Picture a glutamate on a strand of our target, with a tryptophan, a phenylalanine, an arginine and a serine from the binder gathered around it. The target is serine O-acetyltransferase from Bacteroidales, and the binder is a nanobody. Every structure and every change in binding here is predicted, not measured.

Here is the target: MKAYWWYRYYKLGVKLGFTIGYNSLGYGVLIPHHGTIVVNGNARVGNFAVLHTCTCIAGKKEIGDYLYFSTGSQIVGNINLGDGITVASHSLVNHSEDSNLLLAGVPAVVKRLNYTKWPETDRVYNSRVQRVKTLFNRFYS

And here is the starting nanobody: QVQLVESGGALVQPGGSLRLSCAASGFPVKYRRSRWYRQAPGKEREWVAGMWKDGNFTSYEDSVKGRFTISRDDARNTVYLQMNSLKPEDTAVYYCNVADFNDYWGQGTQVTVSS

Modelled complex:
Amino acid sequence: MKAYWWYRYYKLGVKLGFTIGYNSLGYGVLIPHHGTIVVNGNARVGNFAVLHTCTCIAGKKEIGDYLYFSTGSQIVGNINLGDGITVASHSLVNHSEDSNLLLAGVPAVVKRLNYTKWPETDRVYNSRVQRVKTLFNRFYS
Amino acid sequence: QVQLVESGGALVQPGGSLRLSCAASGFPVKYRRSRWYRQAPGKEREWVAGMWKDGNFTSYEDSVKGRFTISRDDARNTVYLQMNSLKPEDTAVYYCNVADFNDYWGQGTQVTVSS
Repeated sequence: MKAYWWYRYYKLGVKLGFTIGYNSLGYGVLIPHHGTIVVNGNARVGNFAVLHTCTCIAGKKEIGDYLYFSTGSQIVGNINLGDGITVASHSLVNHSEDSNLLLAGVPAVVKRLNYTKWPETDRVYNSRVQRVKTLFNRFYS
Repeated sequence: QVQLVESGGALVQPGGSLRLSCAASGFPVKYRRSRWYRQAPGKEREWVAGMWKDGNFTSYEDSVKGRFTISRDDARNTVYLQMNSLKPEDTAVYYCNVADFNDYWGQGTQVTVSS
């Protein structure tokens, strides 16, 4: 039974241009546009990530909640990223960074500290996130 | 109500071992990701080790691989960092982080490796 659904998942990925590990993404992923997205099966990305097209997360790593991963960017290496990371378009992140940062460039560098997590800048989506947080705390507290 | 409390930091000689504890109250550590960070004087805080939500996926900063082990005891609601073969460059305040949607931090425990 699991093998059947893995096969269906694989075939859909080929059709859509996705190579995404089946356990790599957390709850509430937003994929705003269709297009090629690669997420390594040994990567772990937290909840409420936004994955734009032409993005790649390569290799084993942990990335926290609220990743905003803009078009044409890559995260590579045996690294760790905290929560609330925003990666600007066409950037290459190749080293570990803490939380709440704007990263940009090739190689990416910190452009802003204490950067607002992406859901907090979108009133409609922020309410969805808060509702899910409330349900999670109720069931897993 | 909700808190993380680190303990186990001490002065130890090079080559020694320590086990850090991070006890959580007010929420379970199960189903949440756990991480250890450290900050030496005059340096930025750096990631040391991580354990993903299911407890089966762990990762380590290159300089501590093979020496440090992150683990979790769900019954005691505690995250651990076993540190072996300690070096002077491991001297830092060690912080525990437990998160999923919300971000919980302890206040840190001092580890000093000195002859």

We number each chain sequentially, without an antibody scheme. That glutamate is target E62, and it faces CDR2. CDR1 and CDR3 reach the target's acidic D65 and D83 and the helix carrying F136. Each mutant is compared with the parent sequence, meaning the best design so far.

We begin with F to L at position 57 in CDR2, where the ring rests against target N42, R44, K60 and E62. In the parent sequence, this substitution seems unfavorable to predicted binding. Leucine retains only R44 and K60, and binder S59 loses its hydrogen bond to E62, so the cost may lie partly in disturbed neighbors.

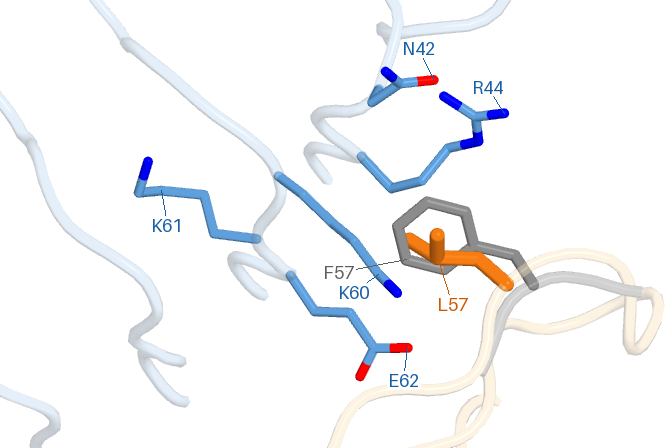
F to L at position 57, with the old side chain gray, the new one orange, and target N42, R44, K60 and E62 blue. In every panel, a dashed line is a polar contact in that particular model; the text goes by what most predictions agree on, which may be fewer bonds.

Nearby, we try K to L at position 53, where lysine hydrogen-bonds to target N47. For the modelled complex, this is an affinity-reducing change. Leucine finds no lasting partner, and binder D100 also lets go of N47, suggesting that this spot needs a polar group.

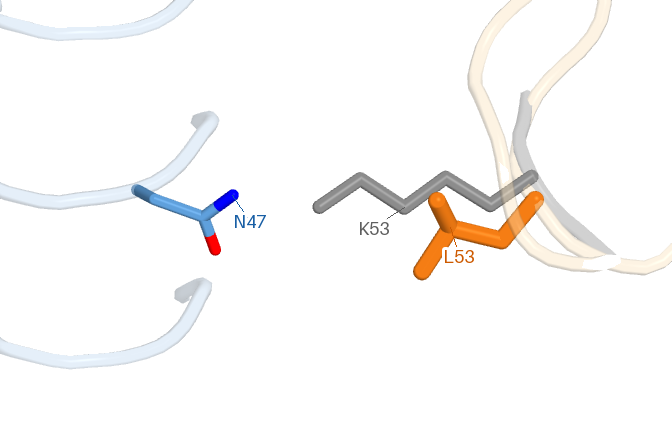
K to L at position 53, beside target N47.

In CDR1, R to D at position 32 replaces an arginine that lies against target F136 and hydrogen-bonds to the Y140 backbone. Set against the parent sequence, its predicted binding is far inferior. No reliable binding arrangement emerges; aspartate probably cannot supply arginine's reach or its hydrogen-bond donors.

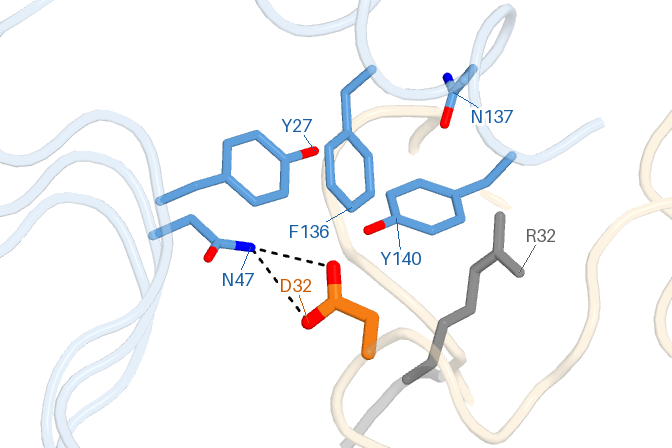
R to D at position 32, near target F136 and Y140.

Now take R in place of the ring covering target N42, R44, K60 and E62: F to R at position 57. This substitution sharply reduces predicted affinity. The nanobody cannot be placed with confidence, perhaps because R44 and K60 repel the added positive charge.

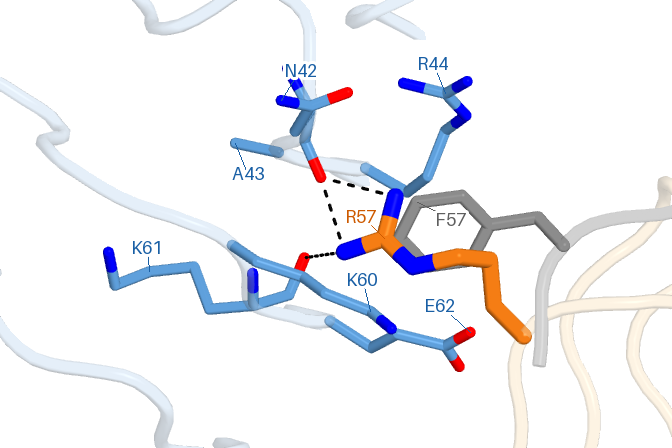
F to R at position 57, among target N42, R44, K60 and E62.

W to Y at position 52 alters the CDR2 ring spread across target R44, V45, G46 and E62. It appears highly unfavorable to computed binding. The complex becomes uncertain, so we can only suspect that a smaller ring with a polar hydroxyl fits this surface poorly.

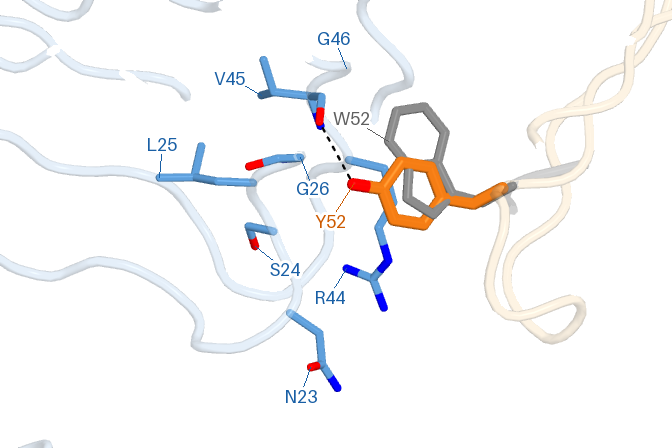
W to Y at position 52, with target R44, V45 and G46.

What about R to W at position 32, where arginine meets target F136 and the Y140 backbone? The prediction is a strongly affinity-reducing change. We have no trustworthy structure to inspect, but a rigid indole may not fit where a flexible chain does.

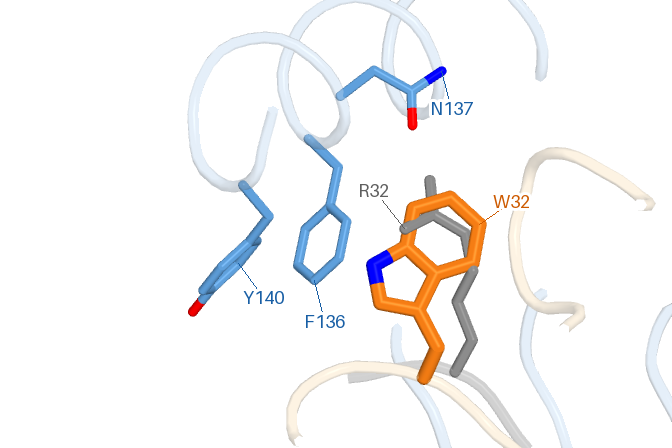
R to W at position 32, near target F136, N137 and Y140.

In CDR3, A to L at position 99 enlarges a residue that only grazes target D83. Against the parent sequence, predicted binding is inferior. Leucine merely brushes target D65. Binder R33 loses its salt bridge to D83, and binder R35 switches from E62 to D83, so the bulk seems to upset the charge pairing.

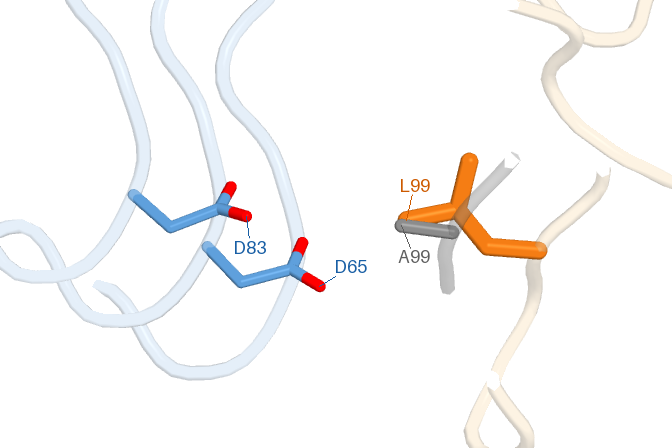
A to L at position 99, beside target D65 and D83.

We return to the tryptophan over target R44, V45, G46 and E62, with W to F at position 52. The substitution lowers expected affinity. Phenylalanine holds R44 and E62 but gives up V45 and G46, which suggests that the indole's breadth matters.

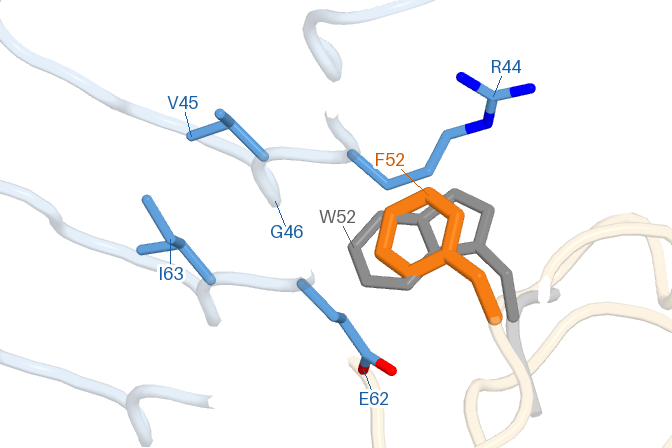
W to F at position 52, with target R44, V45, G46 and E62.

Next is F to T at position 101. This CDR3 ring nestles among target N47, F48, V132, K133 and F136, with a backbone hydrogen bond to D65. The substitution looks unfavorable to modelled binding. Threonine engages only K133, through packing and a backbone hydrogen bond, and is probably too small and polar for the pocket.

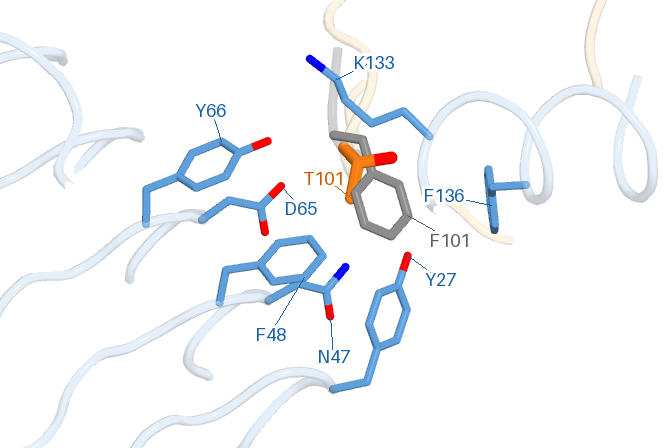
F to T at position 101, among target N47, F48, K133 and F136.

G to R at position 50 adds a long side chain where CDR2 scarcely reaches target E62. For the computed complex, this is a severely affinity-reducing change. No dependable placement results. Although arginine could pair with glutamate, there may simply be no room.

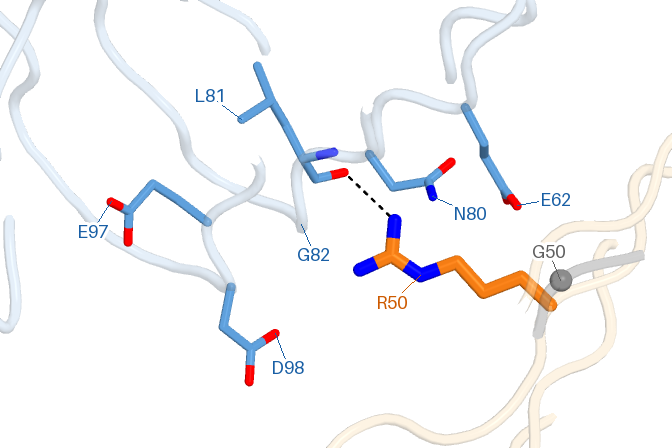
G to R at position 50, near target E62, N80 and D98.

With A to K at position 99, a positive charge replaces the alanine skimming target D83. Predicted binding falls below the parent sequence's. Lysine does form salt bridges with target D65 and D83, but binder R33 loses D83, and binder R35 loses E62 and the L81 backbone. The new pairings apparently come at the expense of existing ones.

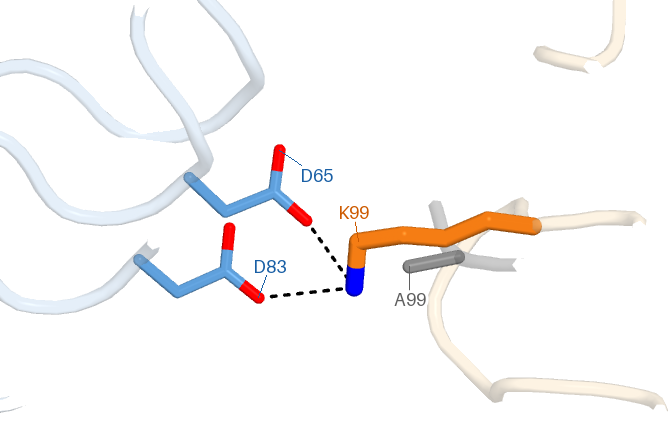
A to K at position 99, beside target D65 and D83.

Still on the starting sequence, we try D to E at position 103, a CDR3 acid close to the like-charged target D83. This substitution greatly enhances predicted affinity. Glutamate remains near D83 but hydrogen-bonds to target S99, plausibly thanks to its extra length. Elsewhere, binder M51 gains a backbone hydrogen bond to E62, while binder R33 releases D65. This mutant becomes the parent sequence.

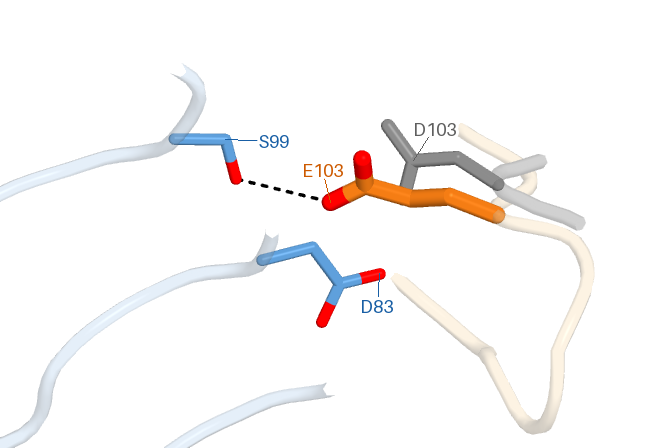
D to E at position 103, with target D83 and S99.

Now consider F to L at position 101, whose ring here touches target Y27 as well as N47, F48, V132, K133 and F136. It seems essentially inconsequential for predicted binding. Leucine loses V132 and F136, but packs against target D65 and Y66 and preserves the backbone hydrogen bonds to them. A sizeable hydrophobe may be enough. We keep phenylalanine.

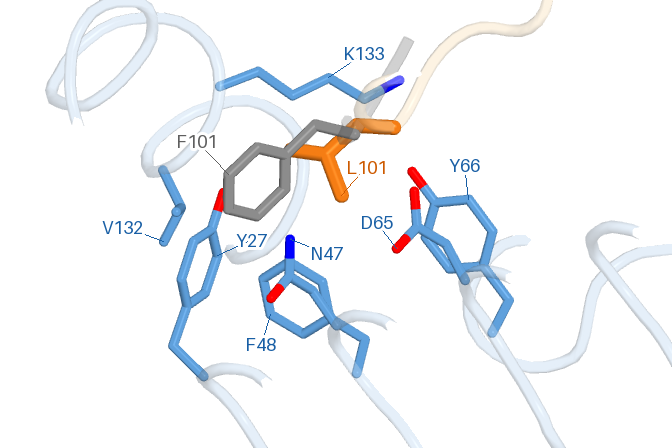
F to L at position 101, among target Y27, F48, D65 and Y66.

R to Y at position 32 again replaces the arginine contacting target F136 and the Y140 backbone. In the modelled complex, it is an affinity-reducing change. Tyrosine still leans on F136, but the hydrogen bond to Y140 goes, as does the one from binder M51 to E62. Either loss could contribute.

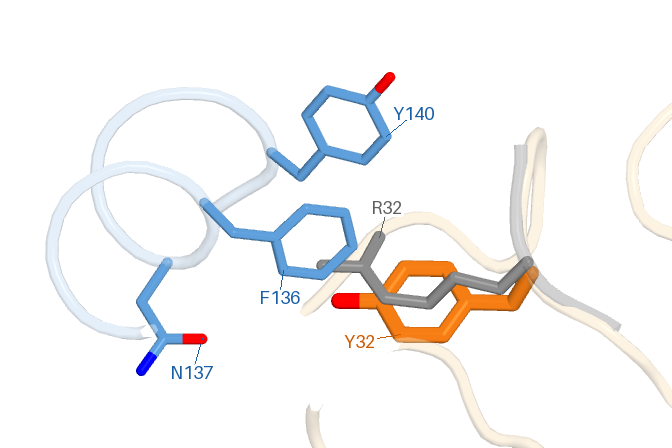
R to Y at position 32, near target F136, N137 and Y140.

In CDR3, D to N at position 100 changes a residue that hydrogen-bonds to target N47, touches F136 and sits near acidic D65. Compared with the parent sequence, predicted binding is superior. Asparagine keeps N47 and F136 while shedding the charge, which likely relieves repulsion from D65. Binder W52 also gains a backbone hydrogen bond to E62. We carry this substitution forward.

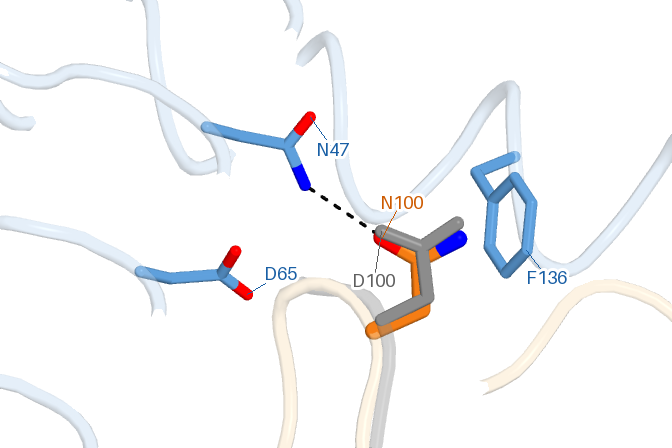
D to N at position 100, with target N47, D65 and F136.

E to K at position 103 reverses the charge of the residue that neighbors target D83 and bonds to S99. The substitution drastically reduces predicted affinity. No credible complex emerges to explain why. Attraction to D83 should favor lysine, so that charge alone seems a poor guide here.

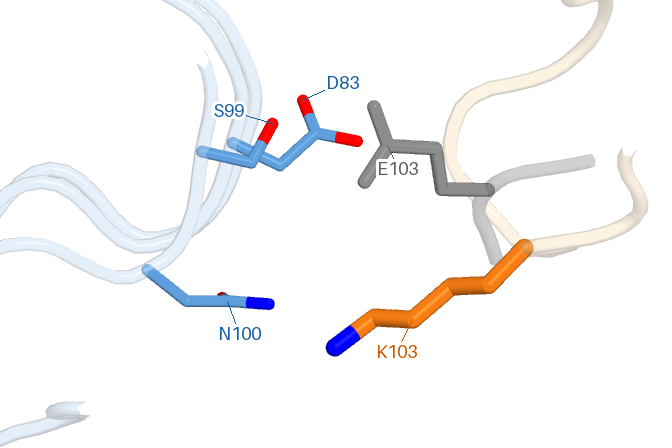
E to K at position 103, beside target D83 and S99.

F to S at position 57 removes the ring lying on target N42, R44, K60 and E62. In the current parent sequence, it appears to make little difference to computed binding, and phenylalanine stays. Serine makes only glancing contact with R44, K60 and E62. The contacts do not explain why it is tolerated when leucine is not, though their parent sequences differ.

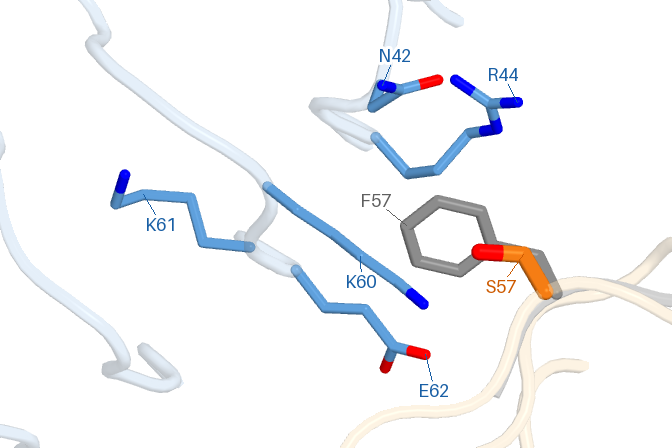
F to S at position 57, among target N42, R44, K60 and E62.

The best design overall therefore combines D to E at position 103 with D to N at position 100, and is predicted to bind far better than the starting nanobody.

Here is its sequence: QVQLVESGGALVQPGGSLRLSCAASGFPVKYRRSRWYRQAPGKEREWVAGMWKDGNFTSYEDSVKGRFTISRDDARNTVYLQMNSLKPEDTAVYYCNVANFNEYWGQGTQVTVSS

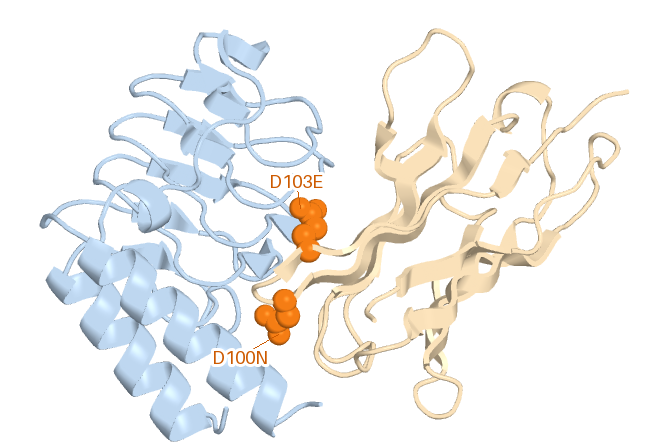
The whole final complex, with the target pale blue, the binder pale orange, and side chains that differ from the start as orange spheres.

So what does this target want? Along its strands, the predictions favor a broad tryptophan at binder position 52, with a polar lysine at 53 reaching target N47. Beside the helix, they favor a substantial hydrophobe at 101, either phenylalanine or leucine, and arginine at 32. Near the target's acids, they prefer neutral asparagine at 100 and a glutamate at 103 long enough to reach target S99, with binder R33 and R35 left paired to target D83 and E62.

The predictions argue against bulk at binder positions 50 and 99, smaller rings at 52, acidic or aromatic replacements at 32, threonine at 101, leucine at 53 or 57, and positive charge at 57 or 103. The ring at 57 seems dispensable in the final design. Above all, they favor small adjustments of reach and charge in CDR3 that leave most of the surrounding contacts in place.